Scientist: What surface does this nanobody cover on its target, a phage protein?

Colleague: It covers a loop rich in acidic residues and the neighbouring helices, where hydrophobic side chains lie among charged ones. All structures and binding effects here come from computation, not experiment.

Scientist: The target sequence is: MASTHKQDKRAARAKTKAKQNRVKRAAPEVELDPNDQRIDFESVDLTDLFKLMRDAEAISQQAMCKAFLSHPLLVLVFEQEGEEGAMDFILAALMEYREWSAGADETQALAWIESAEFQTDYVAASDEIAADNA

The starting nanobody is: ELQLVESGGGLVQAGGSLTVSCAASGRTLSNLNTGWSRQAPGKERELVAVIDDDGGTLYADTVKGRFTISRDNAKNTLYLQMNSLKPEDTAMYYCAAWPKNPRRSIYWGQGTQVTVSG

Numbering runs sequentially along each chain, with no antibody scheme. What does P102Y in the binder's CDR3 do?

Colleague: It is predicted to be neutral. Pro102 only grazes the target's Val75, Phe78, Glu79 and Asn133, whereas tyrosine rests against Val75 and Phe78. That closer fit brings no net gain, so proline stays.

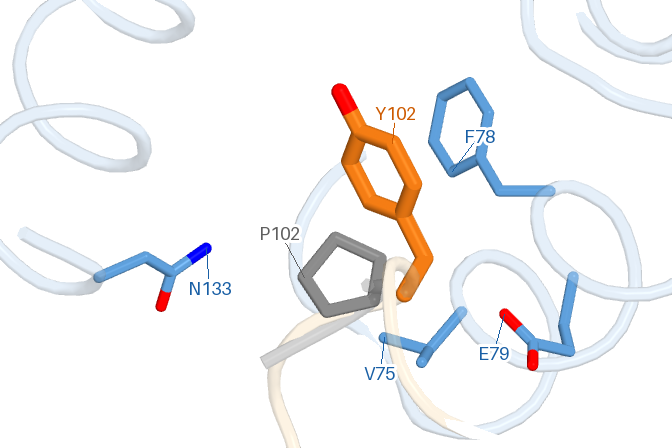
P102Y beside target Val75, Phe78, Glu79 and Asn133, with the old side chain gray, the new one orange and target residues blue. Dashes in these pictures mark polar contacts in a single prediction; only those that persist from model to model count as bonds in the text.

Scientist: And K100M, in the same loop?

Colleague: That mutant is a poorer predicted binder. Lys100 makes slight contact with target Val75, and methionine brushes both Val75 and Asn133. The substitution removes a positive charge, but these faint contacts don't explain the loss.

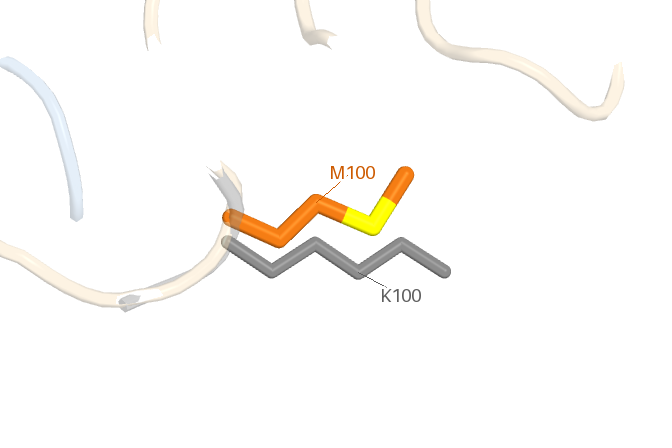
K100M, with no target residue near enough to draw.

Scientist: What about L58M in CDR2?

Colleague: It is expected to hurt. Leu58 lies against target Val44 and Leu73. Methionine keeps both and reaches Leu49 and His71, while binder Glu44 and Arg45 gain contact with target Asp40 and Ile39, respectively. Branched leucine may suit this hydrophobic patch better than a more flexible chain, even one that touches more of it.

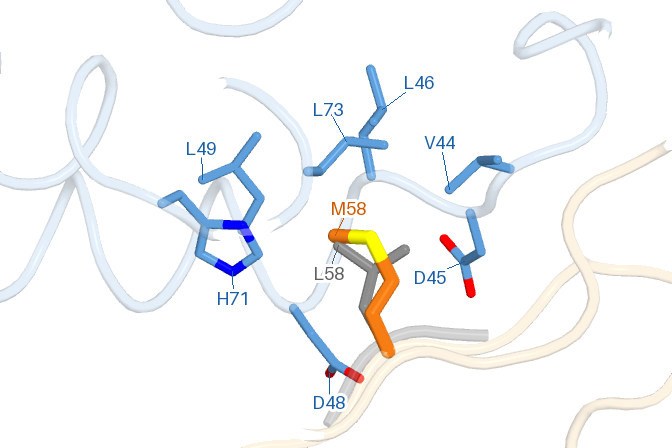
L58M among target Val44, Leu49, His71, Leu73 and their neighbours.

Scientist: How does R104S in CDR3 fare?

Colleague: By the model, it is about as likely to bind as the start, which remains the best design so far. Arginine and serine both form a backbone hydrogen bond to target Glu79, which suggests the long side chain adds little.

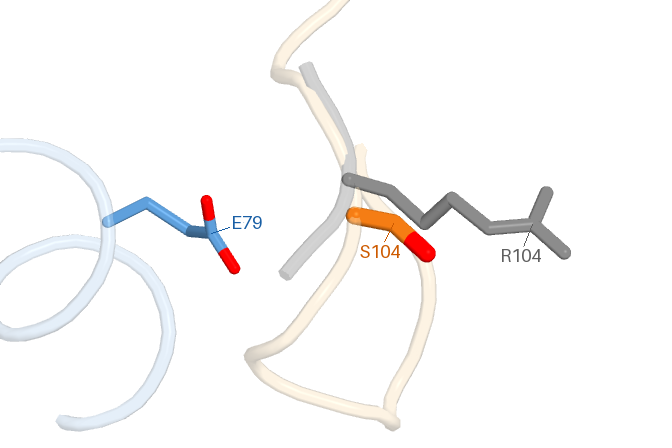
R104S with target Glu79.

Scientist: And next door, S105G?

Colleague: This mutant is a better predicted binder and becomes the best design so far. Ser105 hardly reaches target Glu79, but glycine makes a backbone hydrogen bond to it. With no side chain and more conformational freedom, glycine may let the main chain approach the acidic group.

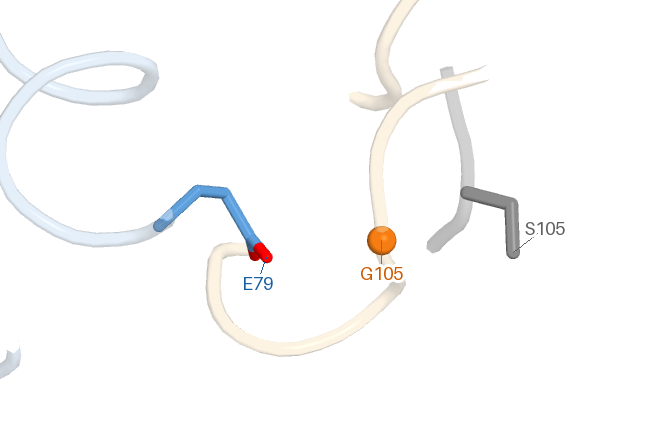
S105G with target Glu79.

Scientist: With Gly105 in place, what does N101R do in CDR3?

Colleague: The predicted effect is neutral, so it isn't kept. Asn101 sits against target Asn133. Arginine preserves that contact and adds a hydrogen bond to the Asn133 backbone. A bond so near the end of the target chain may be too exposed or mobile to count for much.

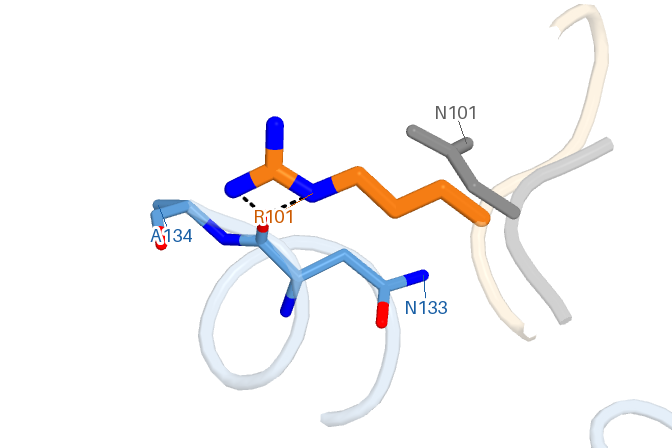
N101R beside target Asn133 and Ala134.

Scientist: What happens with Y59H in CDR2?

Colleague: It is inferior by the score. Tyr59 shares a backbone-to-backbone hydrogen bond with target Asp45, and histidine leaves only a glancing contact. The tyrosine side chain probably helps hold the main chain in position, so even a backbone bond can depend on which residue is there.

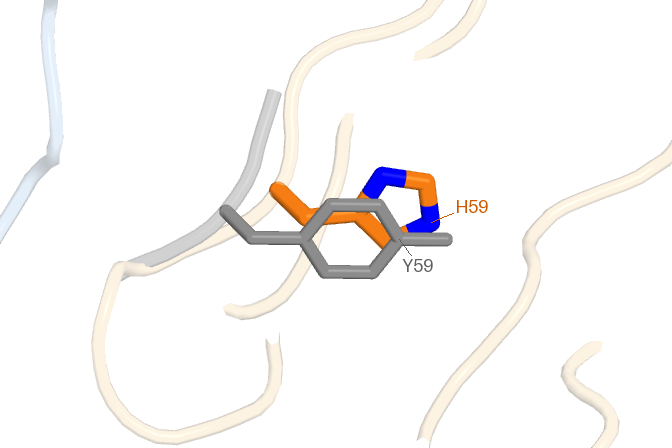
Y59H, with no target residue close enough to show.

Scientist: Back in CDR3, what about R103G?

Colleague: It is expected to help, and the best design so far now carries R103G+S105G. Both residues make a backbone hydrogen bond to target Glu79, so the contacts alone don't explain the gain. Perhaps glycine lets the loop hold that bond with less strain.

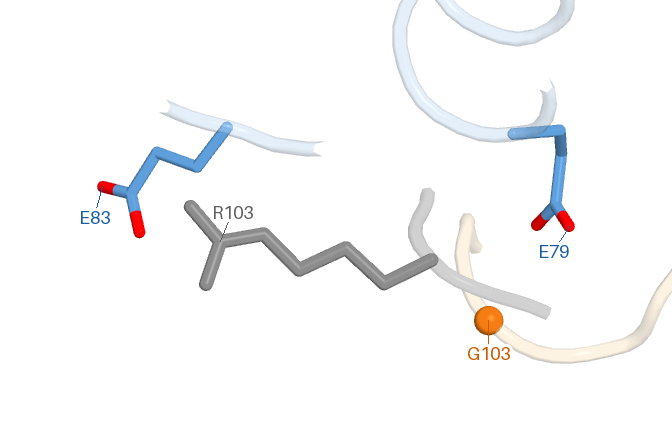
R103G near target Glu79 and Glu83.

Scientist: Does V50A in CDR2 change anything?

Colleague: Predicted binding is about the same. Val50 leans on target Pro72, while the shorter alanine has no lasting target contact. That hydrophobic contact seems dispensable, though valine stays in the design.

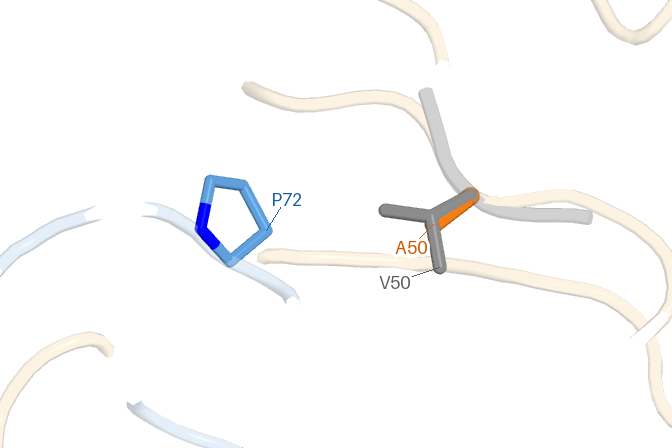
V50A with target Pro72.

Scientist: What if position 101 takes a negative charge, with N101D?

Colleague: The mutant is level by the score and isn't adopted. Aspartate, similar in shape to asparagine, meets target Asn133 as before. Neither charge shows an advantage here.

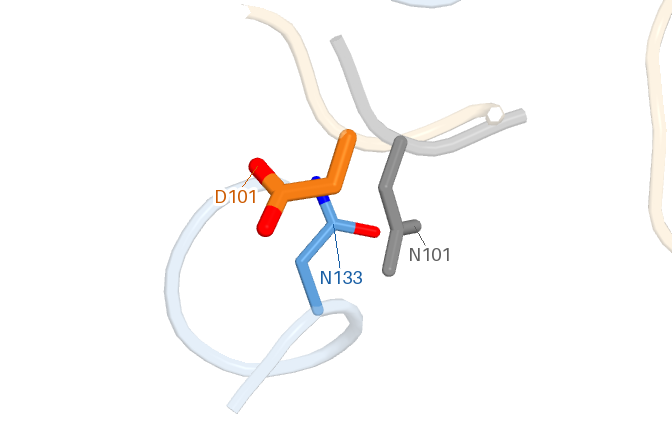
N101D with target Asn133.

Scientist: How about D52Y in CDR2?

Colleague: By the model, that mutant is less likely to bind. Asp52 sits against target Pro72. Tyrosine retains this and adds both packing and a hydrogen bond with His71, so the contacts don't account for the decline. The large ring may cost more to accommodate than it returns.

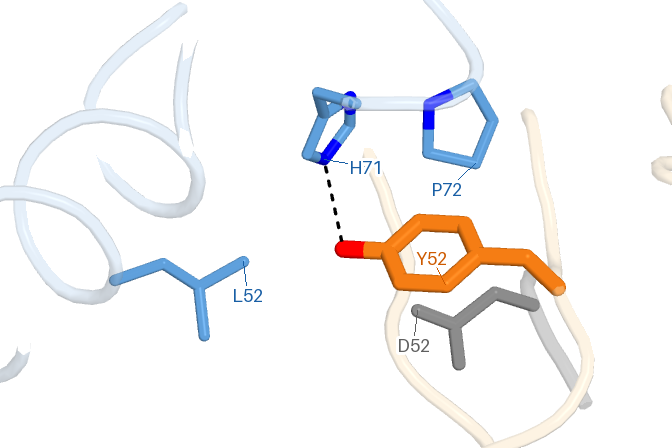
D52Y near target Leu52, His71 and Pro72.

Scientist: And G56N, also in CDR2?

Colleague: It is predicted to be beneficial and joins the best design so far. Gly56 has no stable contact with the target, whereas asparagine reaches target Leu52. Binder Leu58 also gains contact with target Leu46. A modest side chain here may extend the interface and help seat CDR2 against that helix.

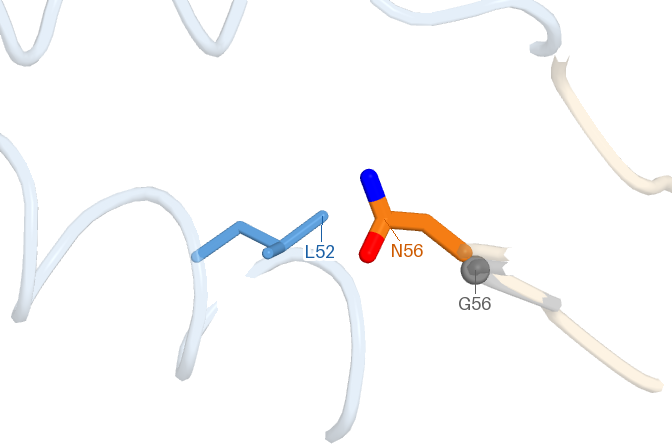
G56N with target Leu52.

Scientist: On that background, what does nearby D54G do?

Colleague: It is expected neither to help nor to hurt, so Asp54 stays. Neither residue holds a contact with the target. Elsewhere, binder Leu47 gains a backbone-to-backbone hydrogen bond with target Asp40, without a net predicted benefit.

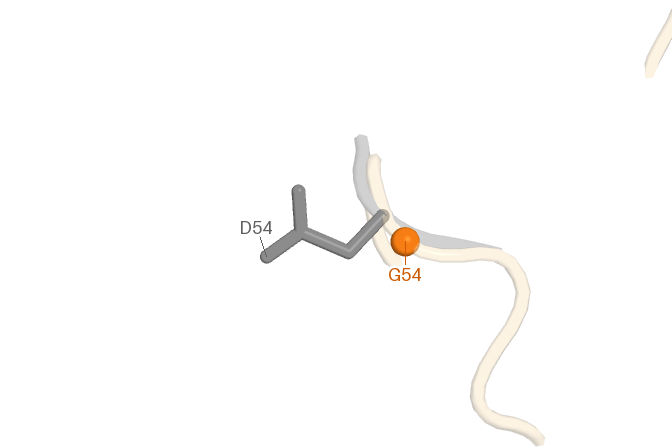
D54G, with no target residue within drawing range.

Scientist: What about N101Q in CDR3?

Colleague: It is an equally good predicted binder, near enough, and asparagine is retained. Glutamine offers the same amide on a longer chain and still lies against target Asn133. Together with arginine and aspartate, it suggests a position tolerant of varied polar residues.

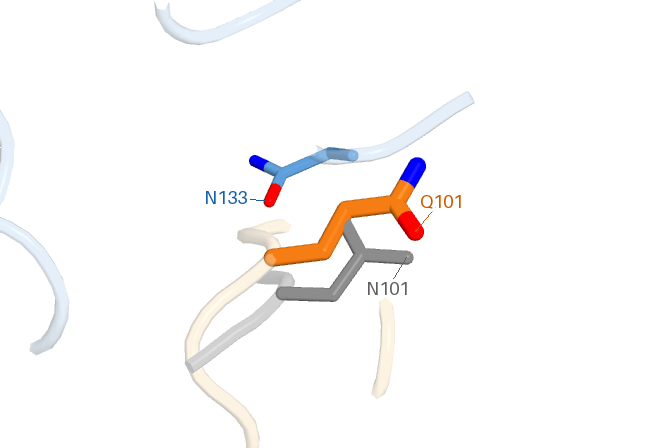
N101Q with target Asn133.

Scientist: How does N33L in CDR1 turn out?

Colleague: It is predicted to be strongly deleterious. Asn33 rests on target Pro72, but with leucine the binder can't be placed reliably, so there are no trustworthy new contacts to interpret. Asparagine's polarity or shape may be needed here, although the cause is uncertain.

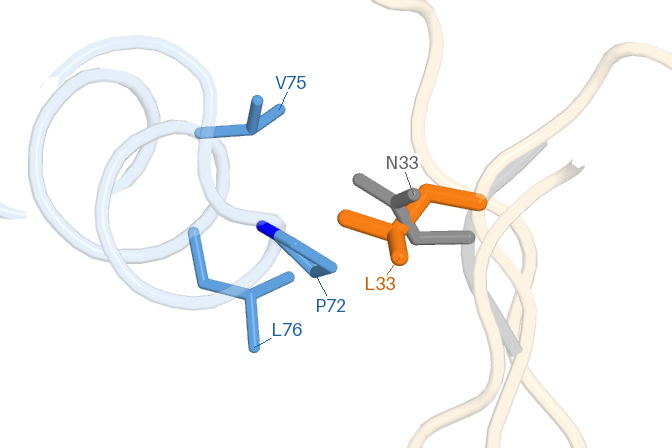
N33L with target Pro72, Val75 and Leu76.

Scientist: And G105I in CDR3?

Colleague: That mutant is a far poorer predicted binder. The backbone hydrogen bond from Gly105 to target Glu79 gives way to a faint touch. Serine also lacked that bond, which suggests that a side chain here hinders the loop's approach, especially a bulky, branched one like isoleucine's.

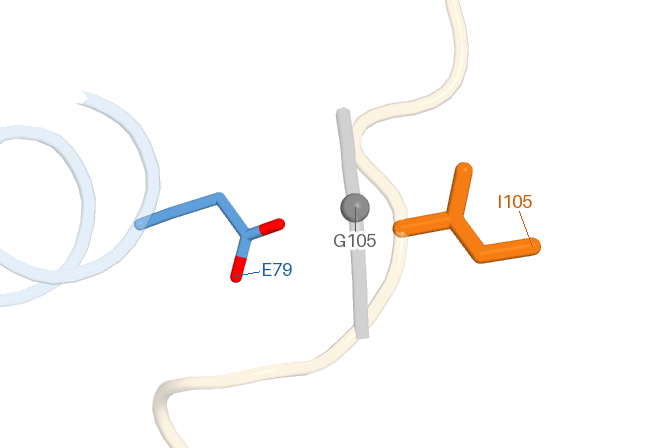
G105I with target Glu79.

Scientist: Which design is best overall?

Colleague: The one with G56N+R103G+S105G. It is a far better predicted binder than the start, and its interface is modelled with confidence.

Its sequence is: ELQLVESGGGLVQAGGSLTVSCAASGRTLSNLNTGWSRQAPGKERELVAVIDDDGNTLYADTVKGRFTISRDNAKNTLYLQMNSLKPEDTAMYYCAAWPKNPGRGIYWGQGTQVTVSG

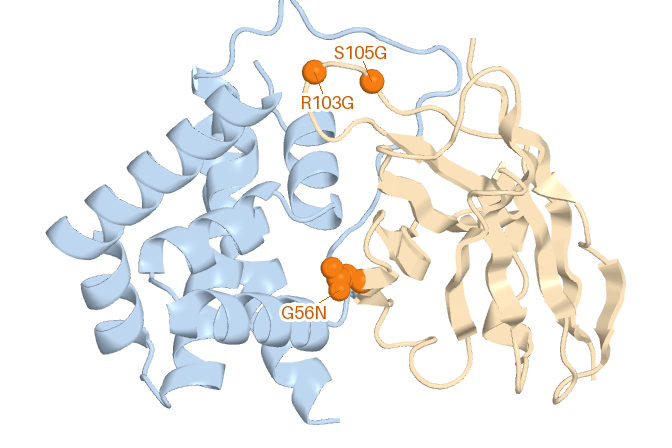
The whole final complex, with the target pale blue, the binder pale orange and the side chains changed by G56N+R103G+S105G as orange spheres.

Scientist: So what does this target want from a binder?

Colleague: The predictions favor a CDR3 whose backbone at positions 103 to 105 hydrogen-bonds to target Glu79. Glycine is preferred at 103 and 105, while 104 accepts arginine or serine. In CDR2 they favor Asn56 against target Leu52, Leu58 in the hydrophobic patch around target Val44, Leu46 and Leu73, and Tyr59 pairing its backbone with target Asp45. Beside target Pro72, they favor the small polar Asn33 and Asp52.

Other binder residues carry much of the modelled interface, though no mutant tests them. Leu47, Trp98 and Ile106 supply hydrophobic contact around target Leu76, and Trp108 meets target Ile39. Lys64 forms salt bridges with target Asp45 and Asp48, while the backbones of Arg45 and Asp61 bond to target Asp40 and Ser43, respectively.

The substitutions tried at binder positions 50, 54, 101 and 102 make little predicted difference. The predictions argue most strongly against leucine at 33 and isoleucine at 105, and also against tyrosine at 52, histidine at 59 and methionine at 58 or 100. They don't favor a side chain simply because it touches more of the target.